# Designing a nanobody against a tail fiber assembly protein

The target was a tail fiber assembly protein from Enterobacteriaceae.

Target sequence: MINFKKFTSYTPDEDKSELVEAGVVFLRDENGNDWYECQKFFHENTIKIVYDSDNIVVSISNDVSTLWPVGASVAEIEILPEGVDINGNWMFDGKNVVERVRTADELKAMAESRRTG

Starting nanobody, numbered sequentially along the chain: QVQLVESGGGLVQAGGSLRLSCAASGFPVFAAIIYWYRQAPGKEREWVAAINAIYDTTRYADSVKGRFTISRDNAKNTVYLQMNSLKPEDTAVYYCNVRLYLSFAGPEDYWGQGTQVTVSA

Modelled complex:
């Protein structure tokens, strides 16, 4: 399963200096994999997701090159659940996209905020 | 101002060849990922080919592998799509698209107006 974690910006080696001078922003994951290079490993007929440090899905695309995983992670999945969105209701559990589990305190806070409307 | 202008489309018989050009301005093609998409009447736009100039790699949709070649000329700031062994199924408007990664806010997406390719049986 393709899962590149915790991309951050970095300064690449001198062989990319013209690109840096042109303004290209470089990202690499926690293992040093460059974002532009690692795109070649994703398959074309799959779904790509970006998930944050809390495992919340924040972006979904069929085209990995549209994604920008700064401060985040990218995984490839084959099946997207019905009704999925990027509004904070879905998370990545390491294998699948699943509905976000909320704590009792979070559910209570949500119920109380509806009463003020 | 980023601008993309496609050219080279036309009418060609099946088995023939065409070369499409995408002339870019406002950014250097060597610092971009540039795509060709196509859209046939009544169908959704589909990806055809990509050139990642940052790592100098190319990718192709399965339907065009072995027949189409994407390339670039940095001096002319232009990307090309060489289309060989054309089939009627290749009939579409072909669009050039660029993604620029010049901001921490993420990629910016720009499209040309398209060039018509018609392949007759």
């Amino acid at each position: 399963m393709i899962n590149f974690k915790k991309f951050t910006s970095y300064t690449p080696d001198e062989d990319k200096s013209e690109l840096v001078e042109a303004g290209v922003v470089f990202l690499r994951d926690e293992n040093g994999n460059d974002w532009y290079e690692c795109q070649k490993f994703f398959h074309e007929n799959t779904i790509k997701i970006v998930y944050d440090s809390d495992n919340i899905v924040v972006s979904i695309s069929n085209d990995v090159s549209t994604l920008w995983p700064v401060g985040a992670s990218v995984a490839e999945i084959e099946i997207l659940p019905e009704g999925v969105d990027i509004n904070g209701n879905w998370m990545f559990d390491g294998k699948n996209v699943v509905e976000r589990v909320r704590t009792a305190d979070e559910l209570k806070a949500m119920a109380e905020s509806r009463r003020t409307g | 101002q980023v601008q993309l202008v496609e050219s080279g489309g036309g009418l060609v018989q099946a088995g023939g060849s065409l070369r499409l050009s995408c002339a870019a301005s406002g950014f250097p093609v060597f610092a971009a990922i540039i795509y060709w998409y196509r859209q046939a009447p009544g169908k959704e736009r589909e990806w055809v080919a990509a050139i990642n100039a940052i790592y100098d790699t190319t990718r192709y949709a399965d339907s065009v592998k072995g027949r189409f070649t994407i390339s670039r000329d940095n001096a002319k700031n232009t990307v090309y799509l060489q289309m060989n062994s054309l089939k009627p199924e290749d009939t579409a408007v072909y669009y050039c698209n660029v993604r620029l990664y010049l901001s921490f806010a993420g990629p910016e997406d720009y499209w040309g107006q398209g060039t018509q390719v018609t392949v007759s049986a």

Every structure and binding outcome described here was computed, and none was measured.

Candidate 1. With methionine in place of Tyr101 and aspartate in place of Phe104, both in CDR3, the nanobody scored below the starting design. Tyr101 had lain against the target's Tyr36 and Trp68 and hydrogen-bonded to the target backbone at Val25 and Ser65. Phe104 had covered the target's Ser9 and Val25. The variant could not be placed reliably. Losing two rings probably cost packing, though neither substitution could be blamed alone.

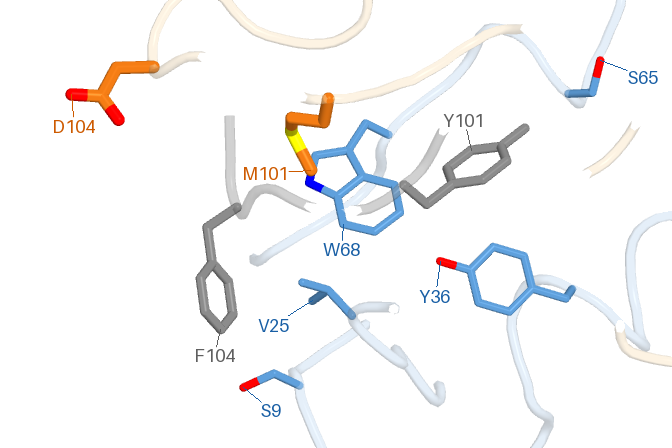
Methionine at 101 and aspartate at 104 (orange) are overlaid on the earlier pose, with the old side chains in gray and target Val25, Tyr36 and Trp68 in blue. In every panel, a dashed line is a polar contact in that particular model; only those that persist from model to model count as bonds in the text.

Candidate 2. Aspartate in place of Ala31, in the nanobody's CDR1, underperformed the running best in silico. The alanine had only grazed the target's Leu19, Ala22 and Val24, and no dependable pose emerged for the aspartate. All three neighbors are nonpolar, so a carboxylate there would probably give up water without finding a partner in return.

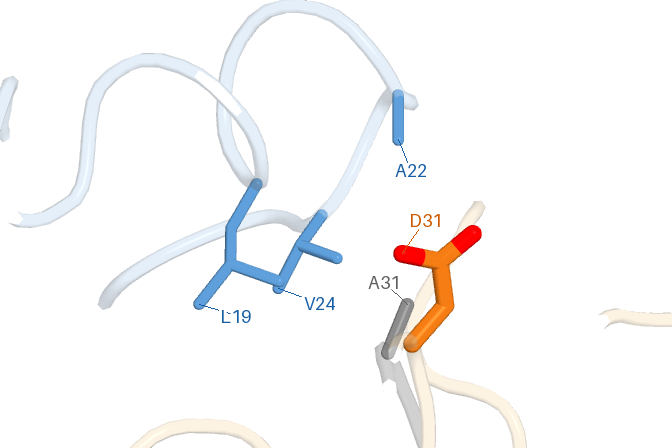
Aspartate in place of Ala31 is shown beside target Leu19, Ala22 and Val24.

Candidate 3. Putting alanine in place of Ile54, in CDR2, gave a design that scored below the running best. The isoleucine had nestled among the target's Leu19, Phe26 and Tyr36. The new arrangement was uncertain, but a lone methyl group was likely too small to cover that hydrophobic patch.

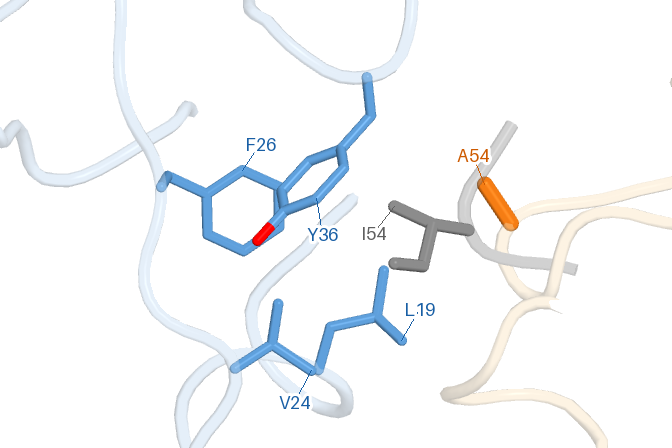
Alanine in place of Ile54 is overlaid on the earlier pose, near target Leu19, Phe26 and Tyr36.

Candidate 4. Leucine in place of Ser103, in CDR3, underperformed in silico against the running best. The serine had made only glancing contact with the target's Val25 and Trp68. Such neighbors might seem to invite a larger hydrophobic side chain, but the variant had no reliable pose, and the contacts did not explain the result.

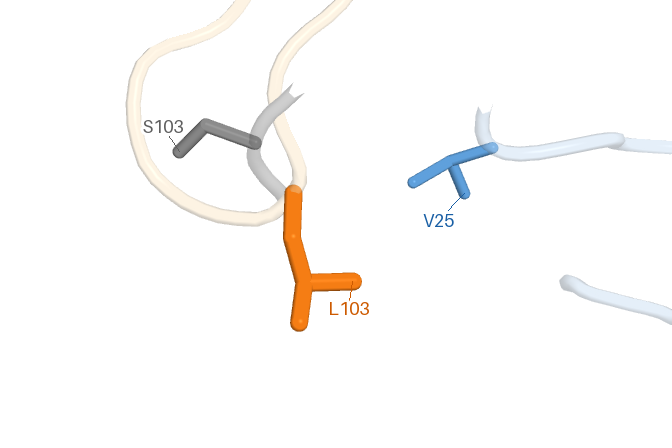
Leucine in place of Ser103 appears next to target Val25.

Candidate 5. A design with arginine in place of Pro107, further along CDR3, scored below the running best. The proline had rested on the target's Trp68, whereas the arginine's position could not be established. A long, charged side chain may have been difficult to accommodate beside the indole ring.

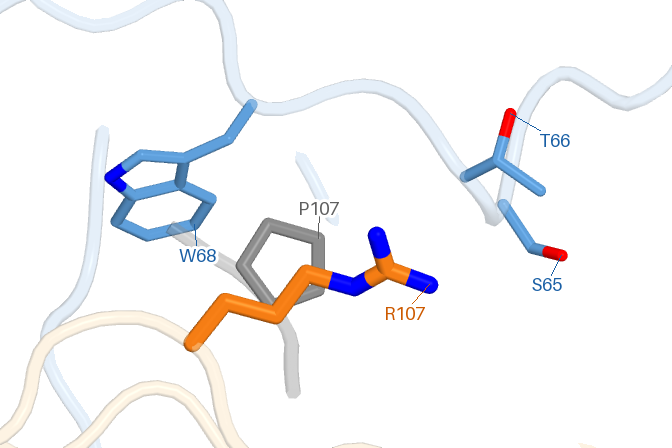
Arginine in place of Pro107 is drawn with target Ser65, Thr66 and Trp68.

Candidate 6. Leucine in place of the nanobody's Pro107 also scored below the running best. No trustworthy pose showed whether it could take over the contact with the target's Trp68. Since leucine is uncharged, bulk seemed a likelier shared explanation than charge for the two results at this position.

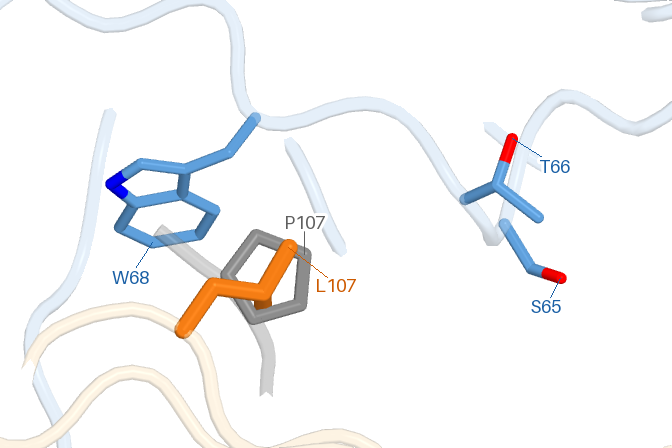
Leucine in place of Pro107 is shown with target Ser65, Thr66 and Trp68.

Candidate 7. Asparagine in place of Ile54 in CDR2, together with isoleucine in place of Leu102 in CDR3, underperformed the running best in silico. Leu102 had leaned on the target's Gly23 and Val24, and Ile54 on the hydrophobic patch around the target's Phe26. A polar amide would plausibly suit that patch poorly, but the pose was uncertain and the two effects could not be separated.

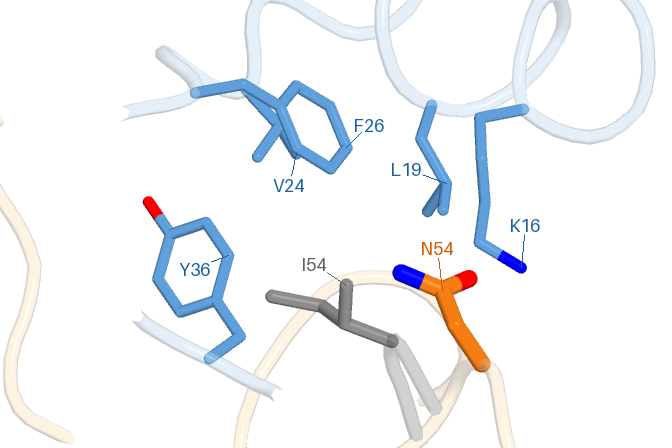
Asparagine in place of Ile54 is overlaid on the earlier pose, among target Leu19, Phe26 and Tyr36.

Candidate 8. With phenylalanine in place of Tyr55 in CDR2 and glutamine in place of Pro107 in CDR3, the nanobody scored below the running best. Tyr55 had hydrogen-bonded to the target's Asp34, which a phenylalanine side chain cannot do without a hydroxyl. Glutamine put another longer side chain where proline had met the target's Trp68. Either could have mattered, and no clear pose was obtained.

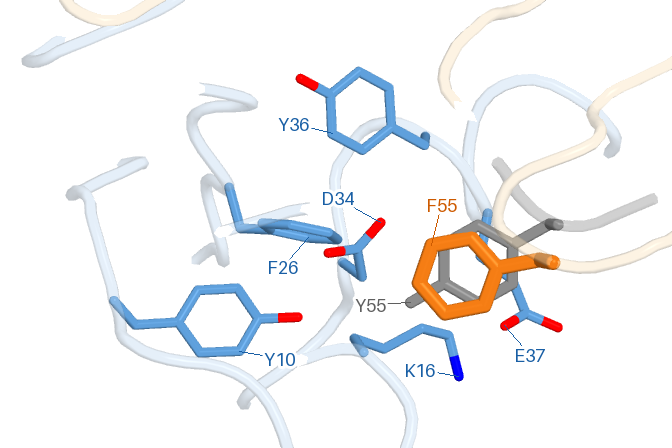
Phenylalanine in place of Tyr55 appears with target Lys16, Asp34, Tyr36 and Glu37.

Candidate 9. Proline in place of Leu102, in CDR3, underperformed the running best in silico. The leucine's packing against the target's Gly23 and Val24 gave way to an unresolved interface. Proline restricts the main chain, so it may have disturbed the backbone hydrogen bond next door, between the nanobody's Tyr101 and the target's Val25.

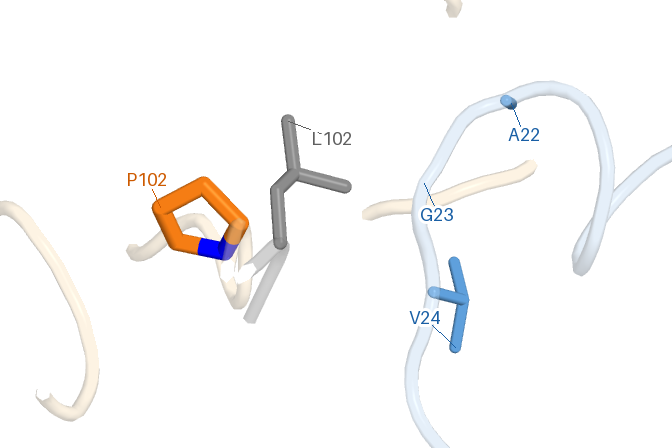
Proline in place of Leu102 is drawn beside target Ala22, Gly23 and Val24.

Candidate 10. Isoleucine in place of Phe104, in CDR3, outperformed the starting design in silico and became the running best. The phenylalanine had touched the target's Ser9 and Val25, while isoleucine met the target's Val70 instead and kept the backbone hydrogen bond to its Trp68. The compact, branched side chain apparently fitted this nonpolar spot better, even though the nanobody's Asn52 lost a hydrogen bond to the backbone of the target's Tyr36.

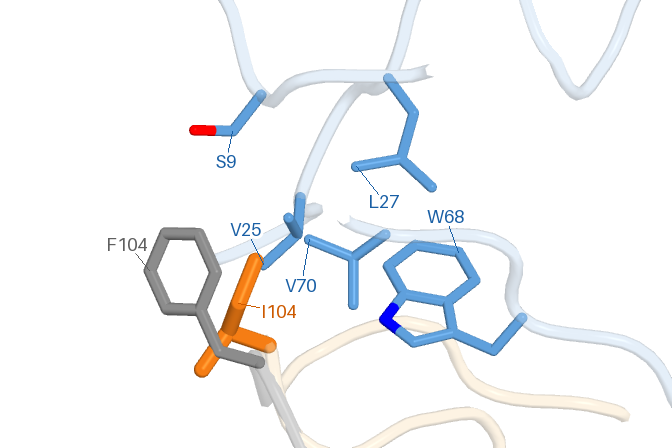
Isoleucine in place of Phe104 is shown among target Ser9, Val25, Trp68 and Val70.

Candidate 11. With glutamate in place of Ile54, the nanobody scored far below the running best. The isoleucine had been sitting against the target's Leu19, Phe26 and Tyr36, and the variant found no convincing pose. Burying a charge among those residues would be costly. Together with the alanine result, this suggested that the position needed both size and hydrophobicity.

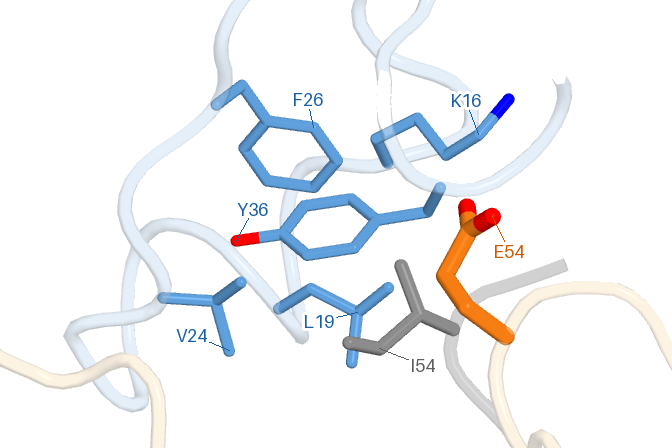
Glutamate in place of Ile54 appears near target Leu19, Phe26 and Tyr36.

Candidate 12. Glycine in place of Tyr55, in CDR2, underperformed the running best in silico by a wide margin. The tyrosine had lain against the target's Lys16, Asp34, Tyr36 and Glu37, with a hydrogen bond to Asp34. Glycine offers no side chain for any of this and makes a loop more flexible, which may explain why the complex could no longer be modelled with confidence.

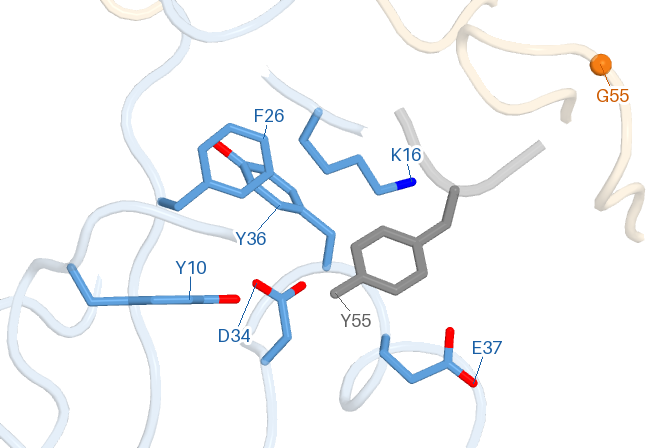
Glycine in place of Tyr55 is overlaid on the earlier pose, with target Lys16, Asp34, Tyr36 and Glu37.

Candidate 13. Valine in place of Ala31 in CDR1 and arginine in place of Leu102 in CDR3 together scored above the running best, and both were carried forward. Valine settled against the target's Val24, which alanine had only brushed, while arginine made lighter contact with the target's Gly23 and Val24 than leucine had. The nanobody's Tyr35 also gained packing against the target's Ser65, and its Tyr37 a hydrogen bond to the target's Asp63. Better nonpolar filling at position 31 was a plausible contributor, but neither substitution was tested alone.

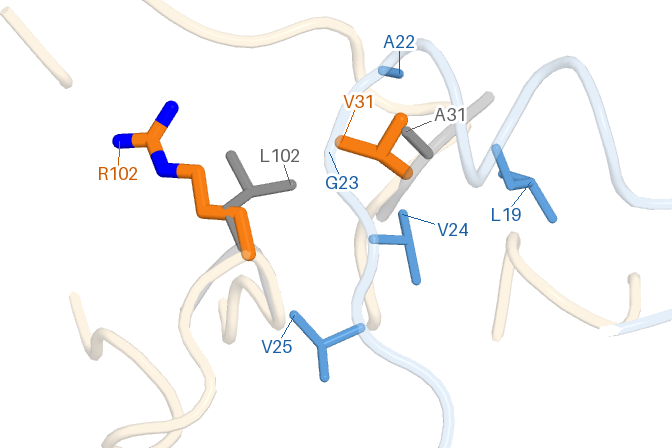
Valine in place of Ala31 and arginine in place of Leu102 are drawn with target Leu19, Gly23 and Val24.

Candidate 14. A design with tyrosine in place of Phe30 in CDR1 and proline in place of Gly106 in CDR3 scored far below the running best. Phe30 had rested on Glu18 and Leu19 in a target helix, and Gly106 had skimmed the target's Trp68. The added hydroxyl might have fitted poorly, or proline might have forbidden a bend that glycine allowed. Without a reliable pose, the cause stayed open.

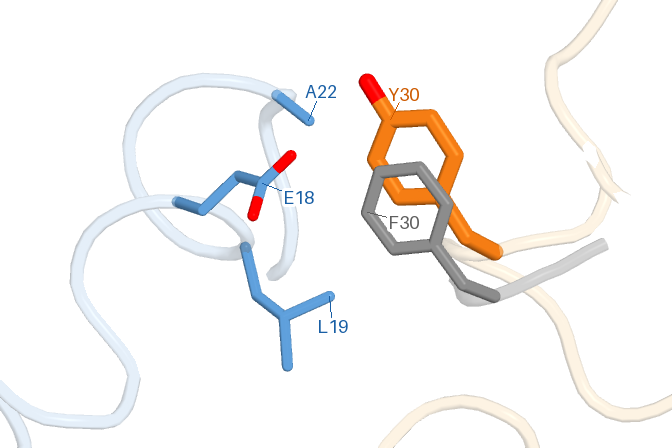
Tyrosine in place of Phe30 is shown beside target Glu18, Leu19 and Ala22.

Candidate 15. Tyrosine in place of Ile33, in CDR1, outperformed the running best in silico and was kept. Isoleucine had scarcely reached the target's Tyr36 and Gln39. The tyrosine pressed against both, as well as the target's Ser65, and hydrogen-bonded to Gln39, so the ring appeared to fill unused space. Elsewhere, the nanobody's Arg102 settled onto the target's Gly23. The contacts just gained by the nanobody's Tyr35 and Tyr37 disappeared, as did the packing of its Ile54 against the target's Leu19.

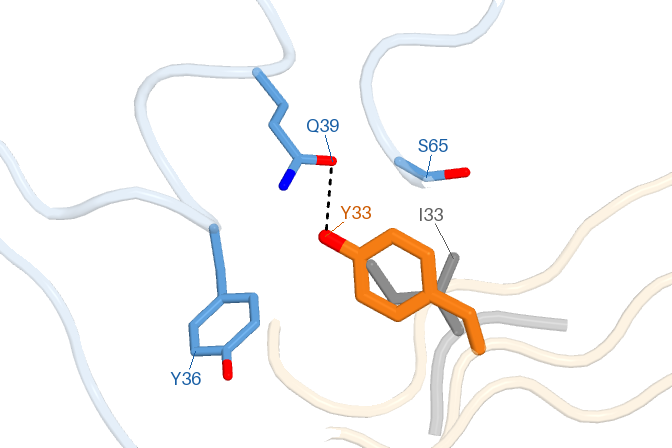
Tyrosine in place of Ile33 appears with target Tyr36, Gln39 and Ser65.

Candidate 16. With phenylalanine in place of Tyr33 and alanine in place of Pro107, the nanobody scored above the running best and replaced it. Phenylalanine kept the packing against the target's Tyr36, Gln39 and Ser65 without the hydrogen bond, while alanine had no lasting target contact. The nanobody's Arg59 took over from its Arg99 a salt bridge to the target's Asp63 and a hydrogen bond to Ser65, and nanobody Ile54 regained the target's Leu19. Neither substitution could be credited alone, but both the hydroxyl and the proline's contact with target Trp68 appeared dispensable.

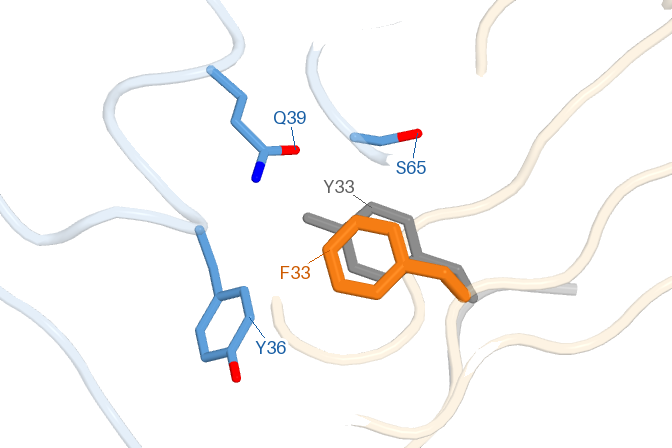
Phenylalanine in place of Tyr33 is drawn with target Tyr36, Gln39 and Ser65.

Candidate 17. Serine in place of Tyr101 and phenylalanine in place of Arg102, both in CDR3, heavily underperformed the running best in silico. The tyrosine had spanned the target's Tyr36 and Trp68, and the arginine had touched its Gly23. The new contacts could not be determined. Serine is too short to bridge those rings, which made it a likely culprit, although Tyr101 was never replaced on its own.

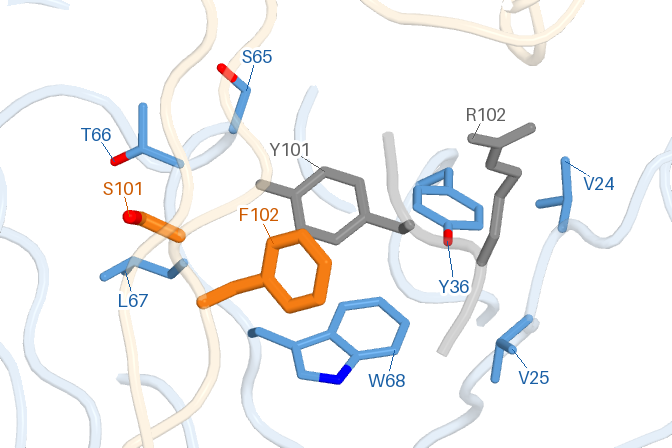
Serine at 101 and phenylalanine at 102 are overlaid on the earlier pose, near target Val25, Tyr36 and Trp68.

Candidate 18. Phenylalanine in place of Ile104, a return to the starting CDR3 residue, scored below the running best. The ring went back to the target's Ser9 and Val25 and gave up its Val70, while the backbone hydrogen bond to the target's Trp68 persisted. This mirrored candidate 10 in a different background, strengthening the inference that branched packing against Val70 suited the site better.

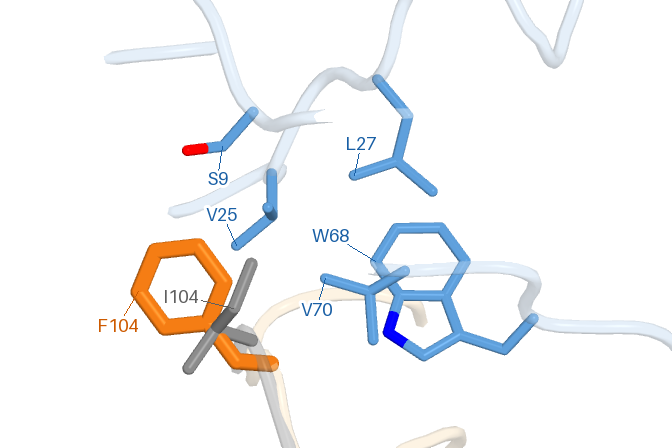
Phenylalanine in place of Ile104 is shown among target Ser9, Val25, Trp68 and Val70.

Candidate 19. Glycine in place of the nanobody's Tyr55, now made in candidate 16, scored far below that running best. This time a pose was available, and glycine kept none of the tyrosine's contacts with the target's Lys16, Asp34, Tyr36 and Glu37. The nanobody's Arg59 also lost its bonds to the target's Asp63 and Ser65, although nanobody Tyr35 regained packing against that serine. The gains made elsewhere apparently could not compensate for the missing ring.

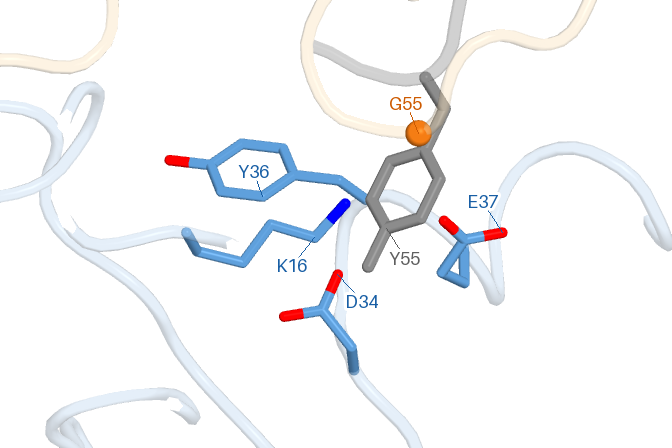
Glycine in place of Tyr55 appears with target Lys16, Asp34, Tyr36 and Glu37.

The overall best was candidate 16, which scored far above the starting design and had a confidently predicted interface. It differed from the start by carrying Val31, Phe33, Arg102, Ile104 and Ala107.

Final nanobody: QVQLVESGGGLVQAGGSLRLSCAASGFPVFVAFIYWYRQAPGKEREWVAAINAIYDTTRYADSVKGRFTISRDNAKNTVYLQMNSLKPEDTAVYYCNVRLYRSIAGAEDYWGQGTQVTVSA

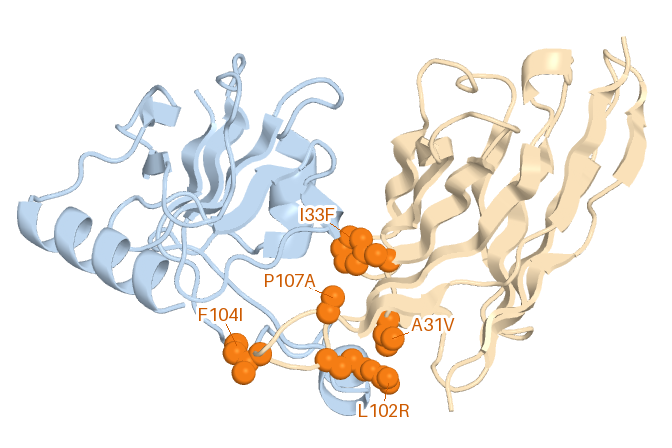
The final complex is shown with the target in pale blue, the nanobody in pale orange and the side chains that differ from the start as orange spheres.

The predictions favored a binder that surrounded the target's Tyr36 with aromatic and hydrophobic side chains. On the nanobody, that meant an aromatic ring at 33, isoleucine at 54, a tyrosine at 55 that also bonded to the target's Asp34, and a tyrosine at 101 that reached the target's Trp68 and paired with its backbone at Val25. Branched nonpolar residues suited the nearby patches: isoleucine at 104 against the target's Val70 and, less certainly, valine at 31 against its Leu19 and Val24. In the final model, the nanobody's Phe30 added packing, while its Tyr35, Asn52, Arg59 and Arg99 supplied polar contacts, with Arg59 pairing with the target's Glu44 and Asp63.

The predictions disfavored acidic residues at nanobody positions 31 and 54, cutting back the side chain at 54 or 55, proline at 102 and leucine at 103. Both candidates that gave up Tyr101 fared poorly, though each carried a second substitution. At 107, the favored designs had a compact residue, proline or alanine, and every candidate with a longer side chain there scored below the running best.